User: How does this minibinder sit on its target, a bacterial dehydratase?

Target: MSARISYDEVSVGQQIAEEVVTLRRVDLLRYCGACSDFTGTHWNERIAKSVGLPNVISHGTLNIAVATRIVSDWLGDPAAVLGYDVTRFSHPVVVPDDDEGGHMIVRAVVEDKADDRRAVIRLTAKTPDGKQVMGGARVSVQLA

Starting design: GYYRELSREEIEELARRFYAKNKEEINRLFPGLSDEEKEALLAEIFEEGEREYGRYPKMYFNR

Expert: All structures and binding outcomes here are computed, not measured. The binder's first helix lays Leu14 and Phe18 against target Phe38 and runs past target Trp43. Its second helix crosses target Leu29, Arg30 and Tyr31, then reaches target Arg69 and Tyr84. Each mutant is built on the best design so far, the parent sequence, which only a better mutant replaces.

User: Binder Leu14 and Phe46 rest on target Gly33 and Phe38, and binder Tyr56 on target Arg69. What's the binding outcome of L14F, F46V and Y56Q?

Expert: A predicted reduction. No reliable pose emerges, but resizing two side chains on one patch may spoil their fit.

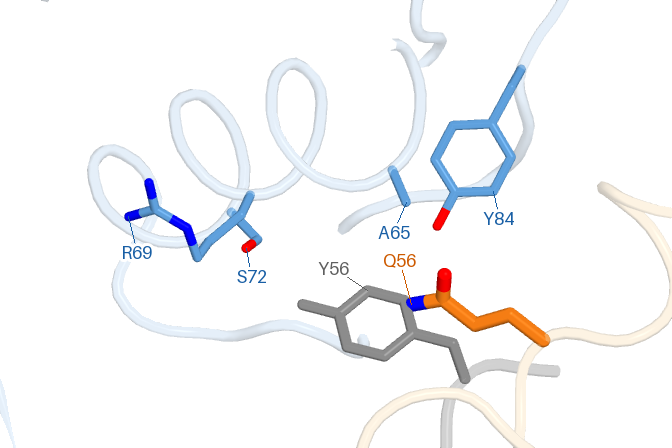
Y56Q near target Arg69 and Tyr84, with the old side chain gray, the new one orange and target residues blue. Throughout, dashed lines are the polar contacts of just the one model drawn; the description keeps to bonds found in a majority of the models.

User: Binder Phe46 covers that patch, Glu52 forms a salt bridge with target Arg69, and binder Asn62 has no steady partner. Do F46Y, E52R and N62P make a weaker binder?

Expert: Yes, weaker in the prediction, with no clear placement. A buried hydroxyl or the lost charge pair could be responsible.

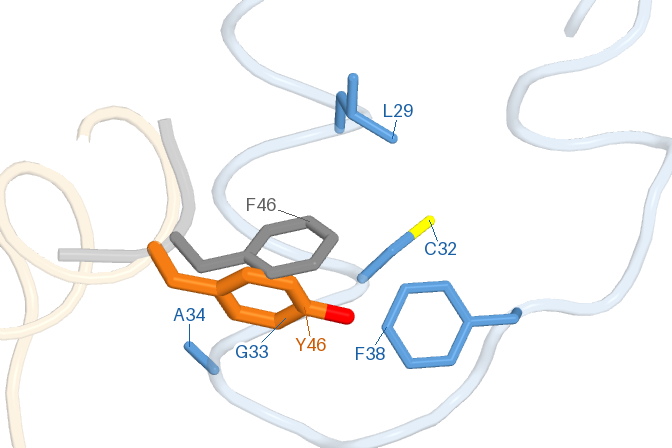
F46Y beside target Leu29, Gly33 and Phe38.

User: Binder Glu25 touches target Trp43 and Asn44, binder Arg28 lies near target Arg46, and binder Phe61 lacks steady contact. With E25Q, R28K and F61G, which direction would binding move?

Expert: Downward, the prediction says. The pose is uncertain, though glycine may loosen the second helix.

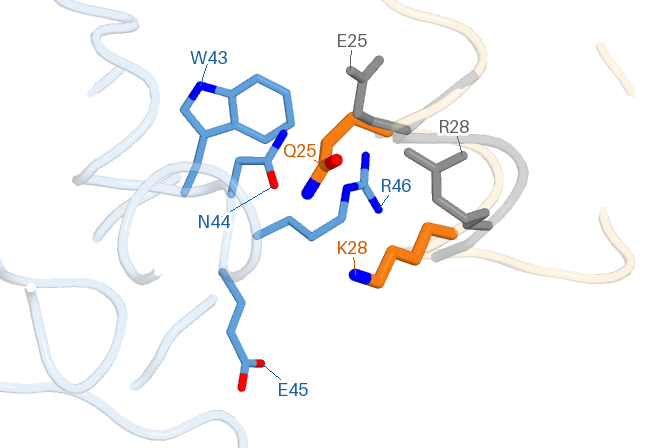
E25Q and R28K near target Trp43, Asn44 and Arg46.

User: Binder Ile45 meets target Val26, Leu29 and Arg30, while binder Phe46 covers target Phe38 and binder Tyr2 lacks a partner. What's the outcome of Y2N, I45E and F46Y?

Expert: Reduced predicted binding, without a dependable pose. Glutamate plausibly suits that largely hydrophobic patch poorly.

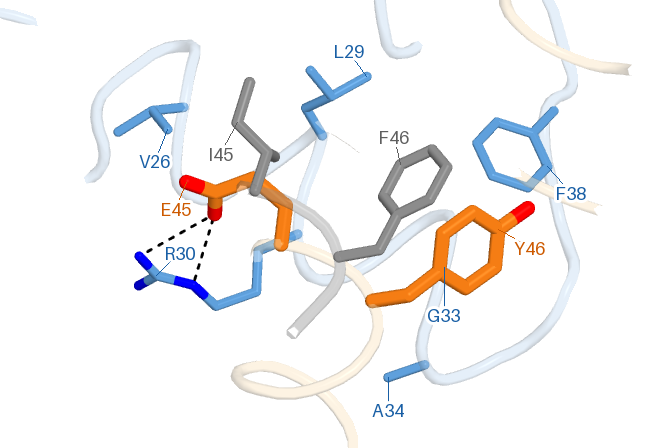
I45E and F46Y beside target Val26, Leu29 and Phe38.

User: Binder Tyr53 lies against target Tyr31, Ala34 and Leu62; binder Phe61 and Asn62 make no lasting contact. Do Y53L, F61H and N62I weaken binding?

Expert: No, predicted binding is about unchanged, and the parent sequence stays. The placement is too uncertain to show whether leucine replaces the ring's contacts.

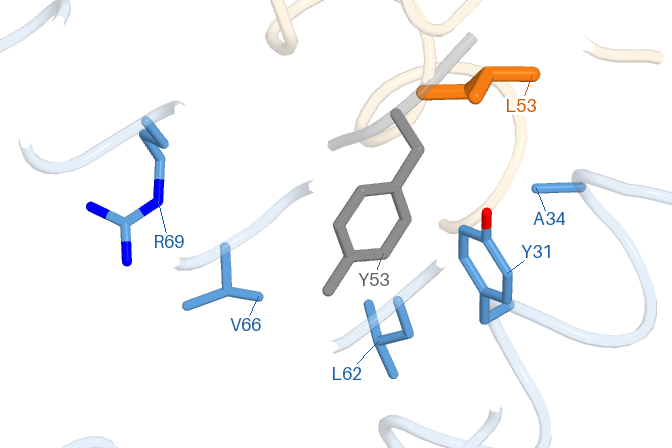
Y53L near target Tyr31, Ala34 and Leu62.

User: If the parent sequence acquires E52D, shortening the partner of target Arg69, where would binding go?

Expert: Downward, by prediction. The new contacts are unclear, but aspartate keeps the charge, so reach or its lower helix preference may matter.

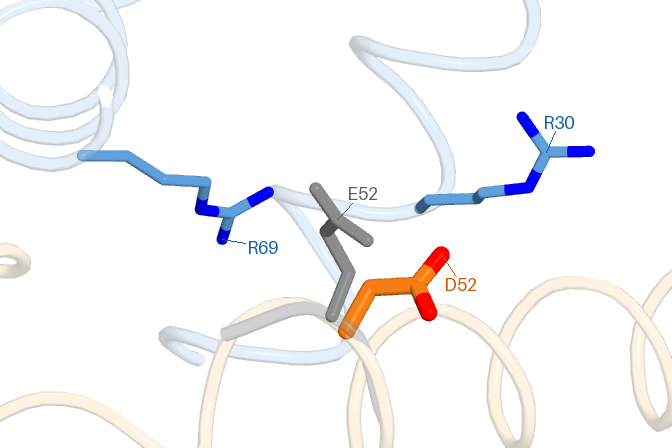
E52D with target Arg30 and Arg69.

User: Binder Arg28 sits close to another positive residue, target Arg46. What's the binding outcome of R28W?

Expert: A predicted improvement, and R28W enters the parent sequence. Tryptophan finds no steady partner, so the gain may come from relieving repulsion.

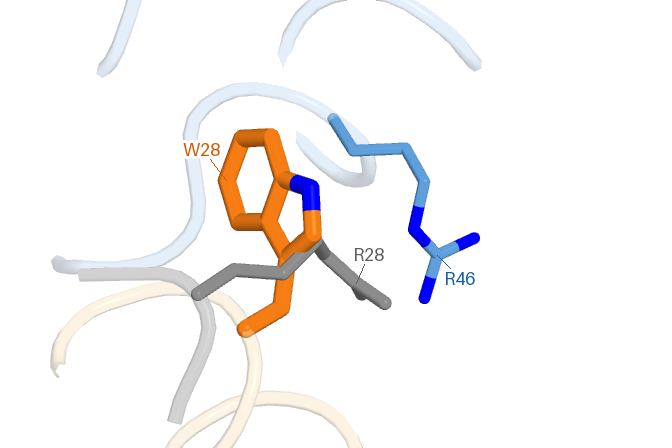
R28W near target Arg46.

User: Binder Ile45 touches target Leu29 and Arg30; binder Tyr56 touches target Ala65, Val66 and Arg69; binder Arg63 hydrogen-bonds to target Ala34's backbone. Do I45Q, Y56Q and R63V weaken binding?

Expert: Yes, predicted binding is far weaker, with no trustworthy pose. The glutamines probably sacrifice hydrophobic packing, and valine's side chain cannot hydrogen-bond.

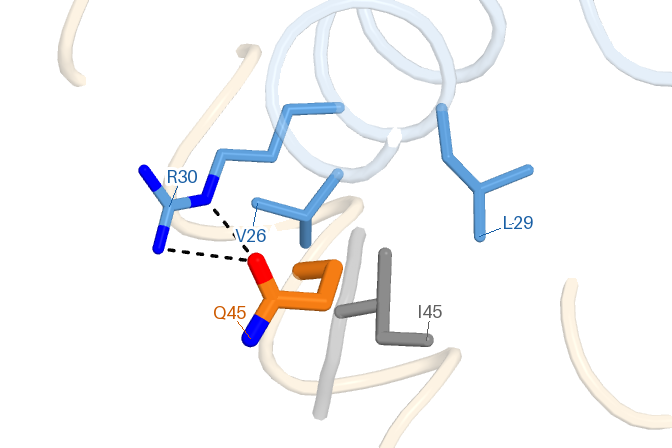
I45Q beside target Val26, Leu29 and Arg30.

User: Binder Glu25 and Glu48 pair with target Arg46 and Arg30 respectively, and binder Tyr53 hydrogen-bonds to target Asp27's backbone. Which way would E25F, E48K and Y53F move binding?

Expert: Sharply downward in the prediction. No pose is convincing, but removing both acids and the hydroxyl would forfeit those polar links.

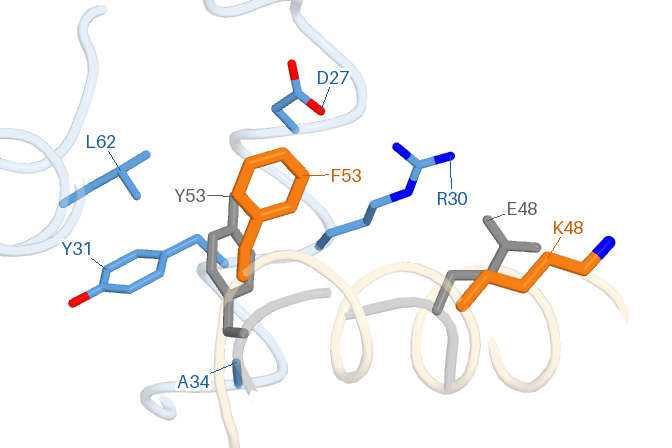
Y53F and E48K near target Asp27, Arg30 and Tyr31.

User: Binder Glu25 and Tyr53 hold those same links, and Arg55 lies near target Arg69. What's the outcome of E25R, Y53H and R55H?

Expert: A large reduction in predicted binding. The geometry is unresolved, though binder Arg25 could repel target Arg46, and histidine may fill tyrosine's place poorly.

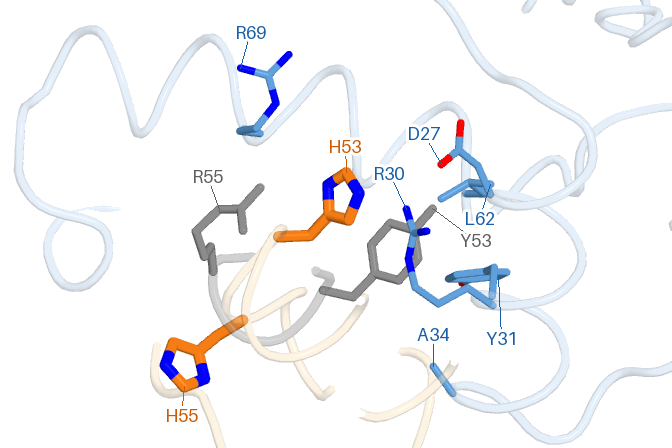
Y53H and R55H near target Asp27, Tyr31 and Arg69.

User: Binder Ser7 lacks steady contact, Glu50 grazes target Gly33 and Ala34, and binder Arg55 neighbours target Arg69. Do S7T, E50L and R55W weaken binding?

Expert: Yes, it is modelled as weaker. Without a reliable pose, contacts offer no explanation.

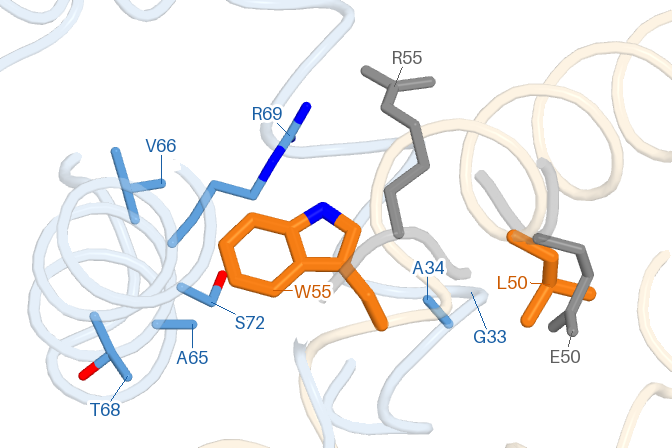
R55W and E50L with target Gly33, Ala34 and Arg69.

User: Binder Met59 rests on target Gly83 and Tyr84. With M59A, which direction would binding move?

Expert: Downward, as computed. Alanine only brushes target Tyr84, and binder Tyr53 and Tyr60 lose hydrogen bonds to target Asp27 and Tyr31, although binder Tyr60 gains target Val81. A longer side chain probably helps seat the helix against this strand.

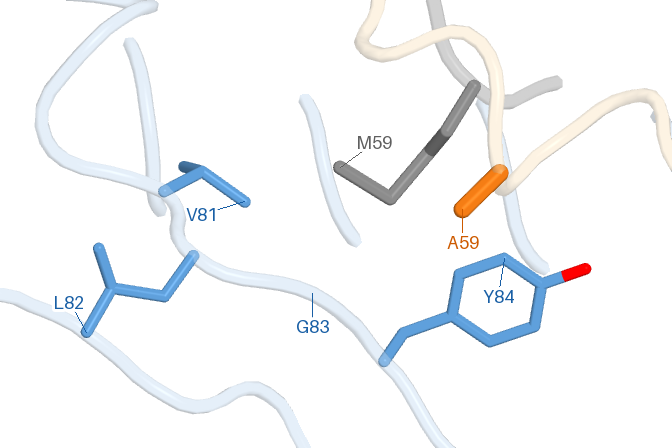
M59A beside target Gly83 and Tyr84.

User: Binder Glu52 now only skims target Arg69. What's the binding outcome of E52F?

Expert: A predicted reduction, with no settled pose. A hydrophobic ring may be ill suited to these charged surroundings.

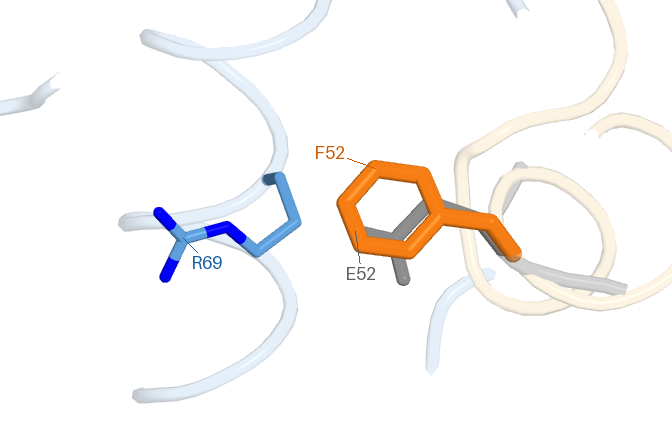
E52F near target Arg69.

User: Binder Pro57 touches target Val81, and binder Met59 target Gly83 and Tyr84. Binder Tyr60 lies among target Ile64, Ala65 and Tyr84, hydrogen-bonding to Tyr31 and Thr68. Do P57L, M59L and Y60F weaken binding?

Expert: No, predicted binding is far stronger, and all three carry forward. Binder Leu57 meets target Tyr31, Ala34 and Cys35; binder Leu59 touches target Gly83; binder Phe60 contacts target Thr61, Ile64, Ala65 and Tyr84. Binder Tyr56 also gains a hydrogen bond to target Ser72. Removing proline may let the helix reseat with a better hydrophobic face, but no mutation is isolated.

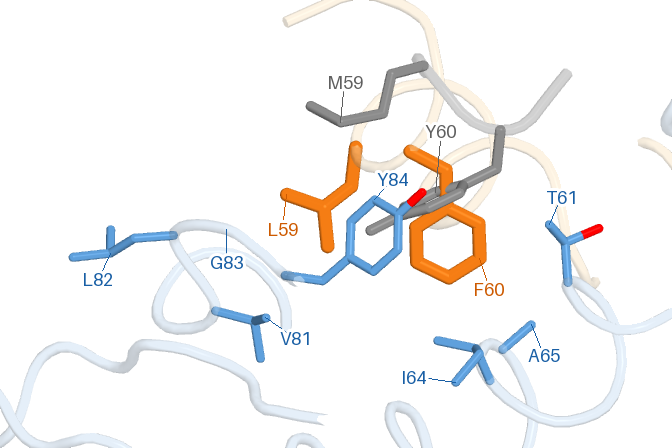
Y60F and M59L beside target Thr61, Ala65, Gly83 and Tyr84.

User: Binder Asn22 touches target Trp43, binder Phe46 covers target Leu29, Gly33 and Phe38, and binder Glu50 grazes target Ala34. Where would N22F, F46M and E50L send binding?

Expert: Steeply downward, by prediction. The placement is unreliable; losing the flat ring at 46 or crowding target Trp43 could contribute.

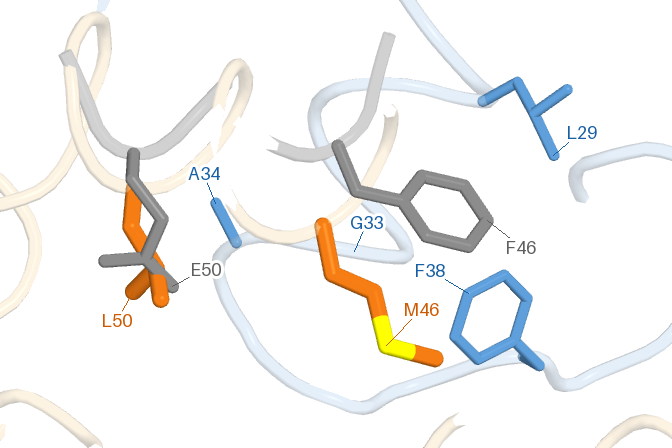
F46M and E50L near target Leu29, Ala34 and Phe38.

User: Binder Glu52 again forms a salt bridge with target Arg69. What's the binding outcome of E52R alone?

Expert: A predicted improvement, kept in the parent sequence. Binder Arg52 pairs with target Asp27 and lies against target Arg30 despite their like charges. Binder Tyr56 trades its hydrogen bond to target Ser72 for a backbone one to Tyr84, while binder Glu48 loses its salt bridge. The new pairing apparently helps offset the losses. The earlier mutant containing E52R had other mutations and a different parent sequence, which may explain its decline.

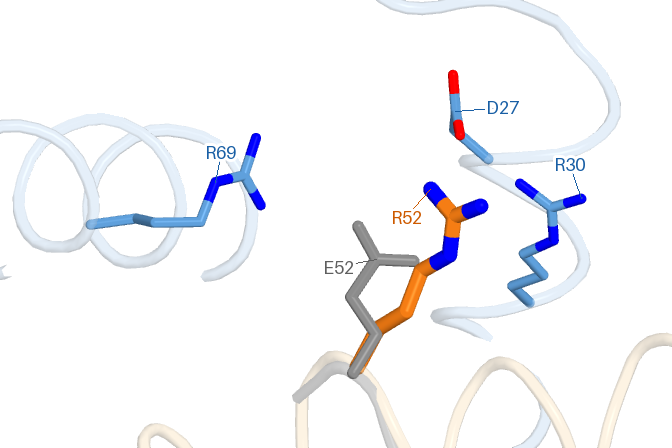
E52R with target Asp27, Arg30 and Arg69.

User: Binder Arg52 pairs with target Asp27, binder Arg55 touches target Pro78, and binder Leu57 meets target Tyr31, Ala34 and Cys35. Do R52M, R55P and L57V weaken binding?

Expert: Yes, weaker as modelled. Valine keeps leucine's partners, but methionine retains only target Arg30, and proline makes no steady contact. The missing salt bridge and a proline within the helix are plausible costs.

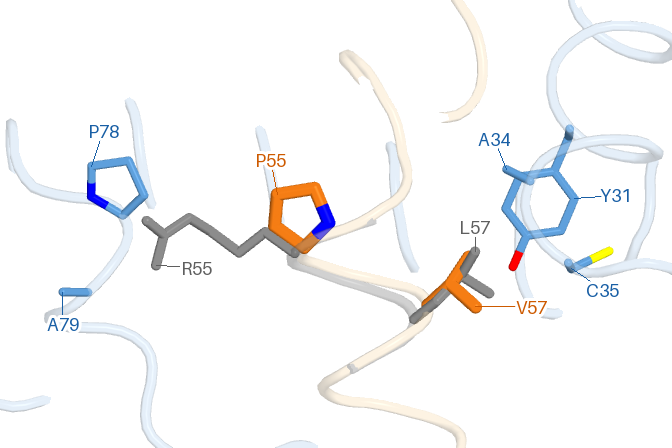
L57V and R55P near target Tyr31, Cys35 and Pro78.

User: Binder Glu50 skims target Ala34, binder Arg52 holds target Asp27, and binder Phe60 touches target Thr61, Tyr84 and Val86. With E50I, R52E and F60V, which way would binding move?

Expert: Downward, the prediction suggests. Isoleucine settles on target Ala34 and glutamate regains target Arg69, but valine reaches only target Tyr84. Losing the ring and the link to target Asp27 probably outweighs those gains.

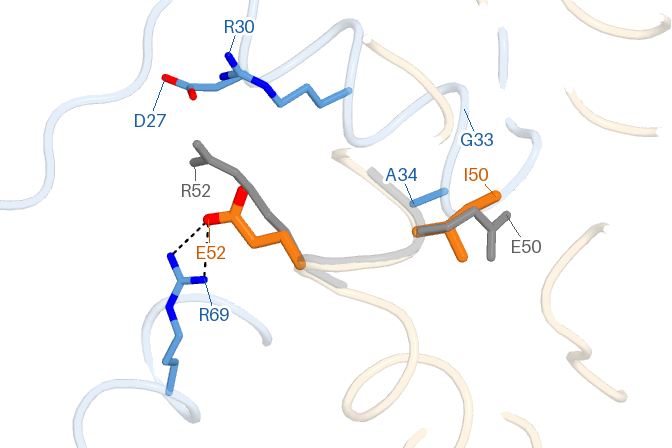
R52E and E50I with target Asp27, Ala34 and Arg69.

User: Binder Leu6 and Trp28 lack steady partners, and Arg55 touches target Pro78. What's the binding outcome of L6K, W28R and R55F?

Expert: A predicted improvement, and all three are kept. Binder Lys6 hydrogen-bonds to the backbone of target Gly33 and Ala34, binder Phe55 rests on target Pro78, and binder Tyr56 regains target Ser72. Restored binder Arg28 touches target Arg46 despite their like charges. Since removing that arginine helps on its own earlier, the other mutations may be compensating for it.

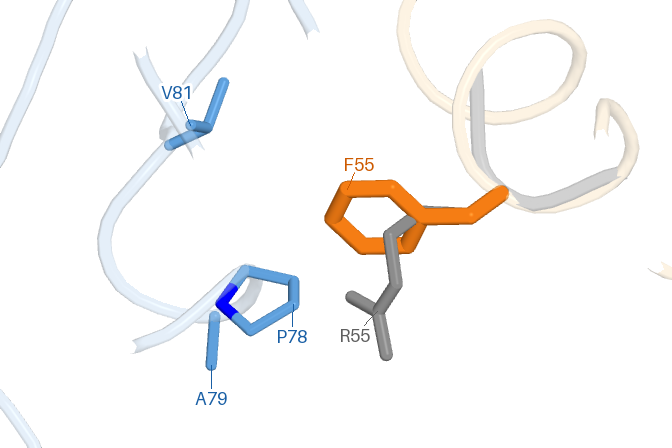
R55F beside target Pro78, Ala79 and Val81.

User: Which design is best overall?

Expert: The one carrying L6K, E52R, R55F, P57L, M59L and Y60F, with a confidently modelled interface and far better predicted binding than the start: GYYREKSREEIEELARRFYAKNKEEINRLFPGLSDEEKEALLAEIFEEGERRYGFYLKLFFNR

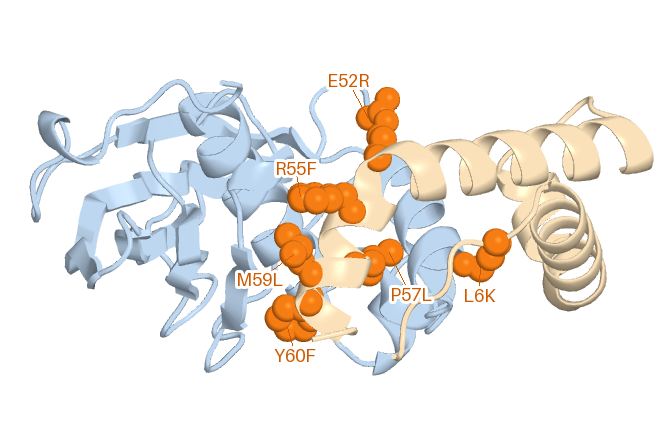
The final complex, with the target pale blue, the binder pale orange and side chains that differ from the start as orange spheres.

User: What does this target want from a binder?

Expert: The predictions favor hydrophobic binder residues Leu14, Phe18, Ile45 and Phe46 over the patch around target Leu29, Gly33 and Phe38. Further along, they favor binder Tyr53 and Leu57 against target Tyr31, a ring at 55 on target Pro78, and substantial side chains at 56, 59 and 60 around target Tyr84. Binder Tyr56 also supplies hydrogen bonds, as does Lys6, and binder Arg52 reaches target Asp27.

They disfavor alanine at binder position 59 and aspartate or phenylalanine at 52. Less certainly, because these mutations come in groups, they disfavor polar residues at 45, replacing Phe46, glutamine at 56, valine at 60, losing the acids at 25 and 48, and proline within the second helix.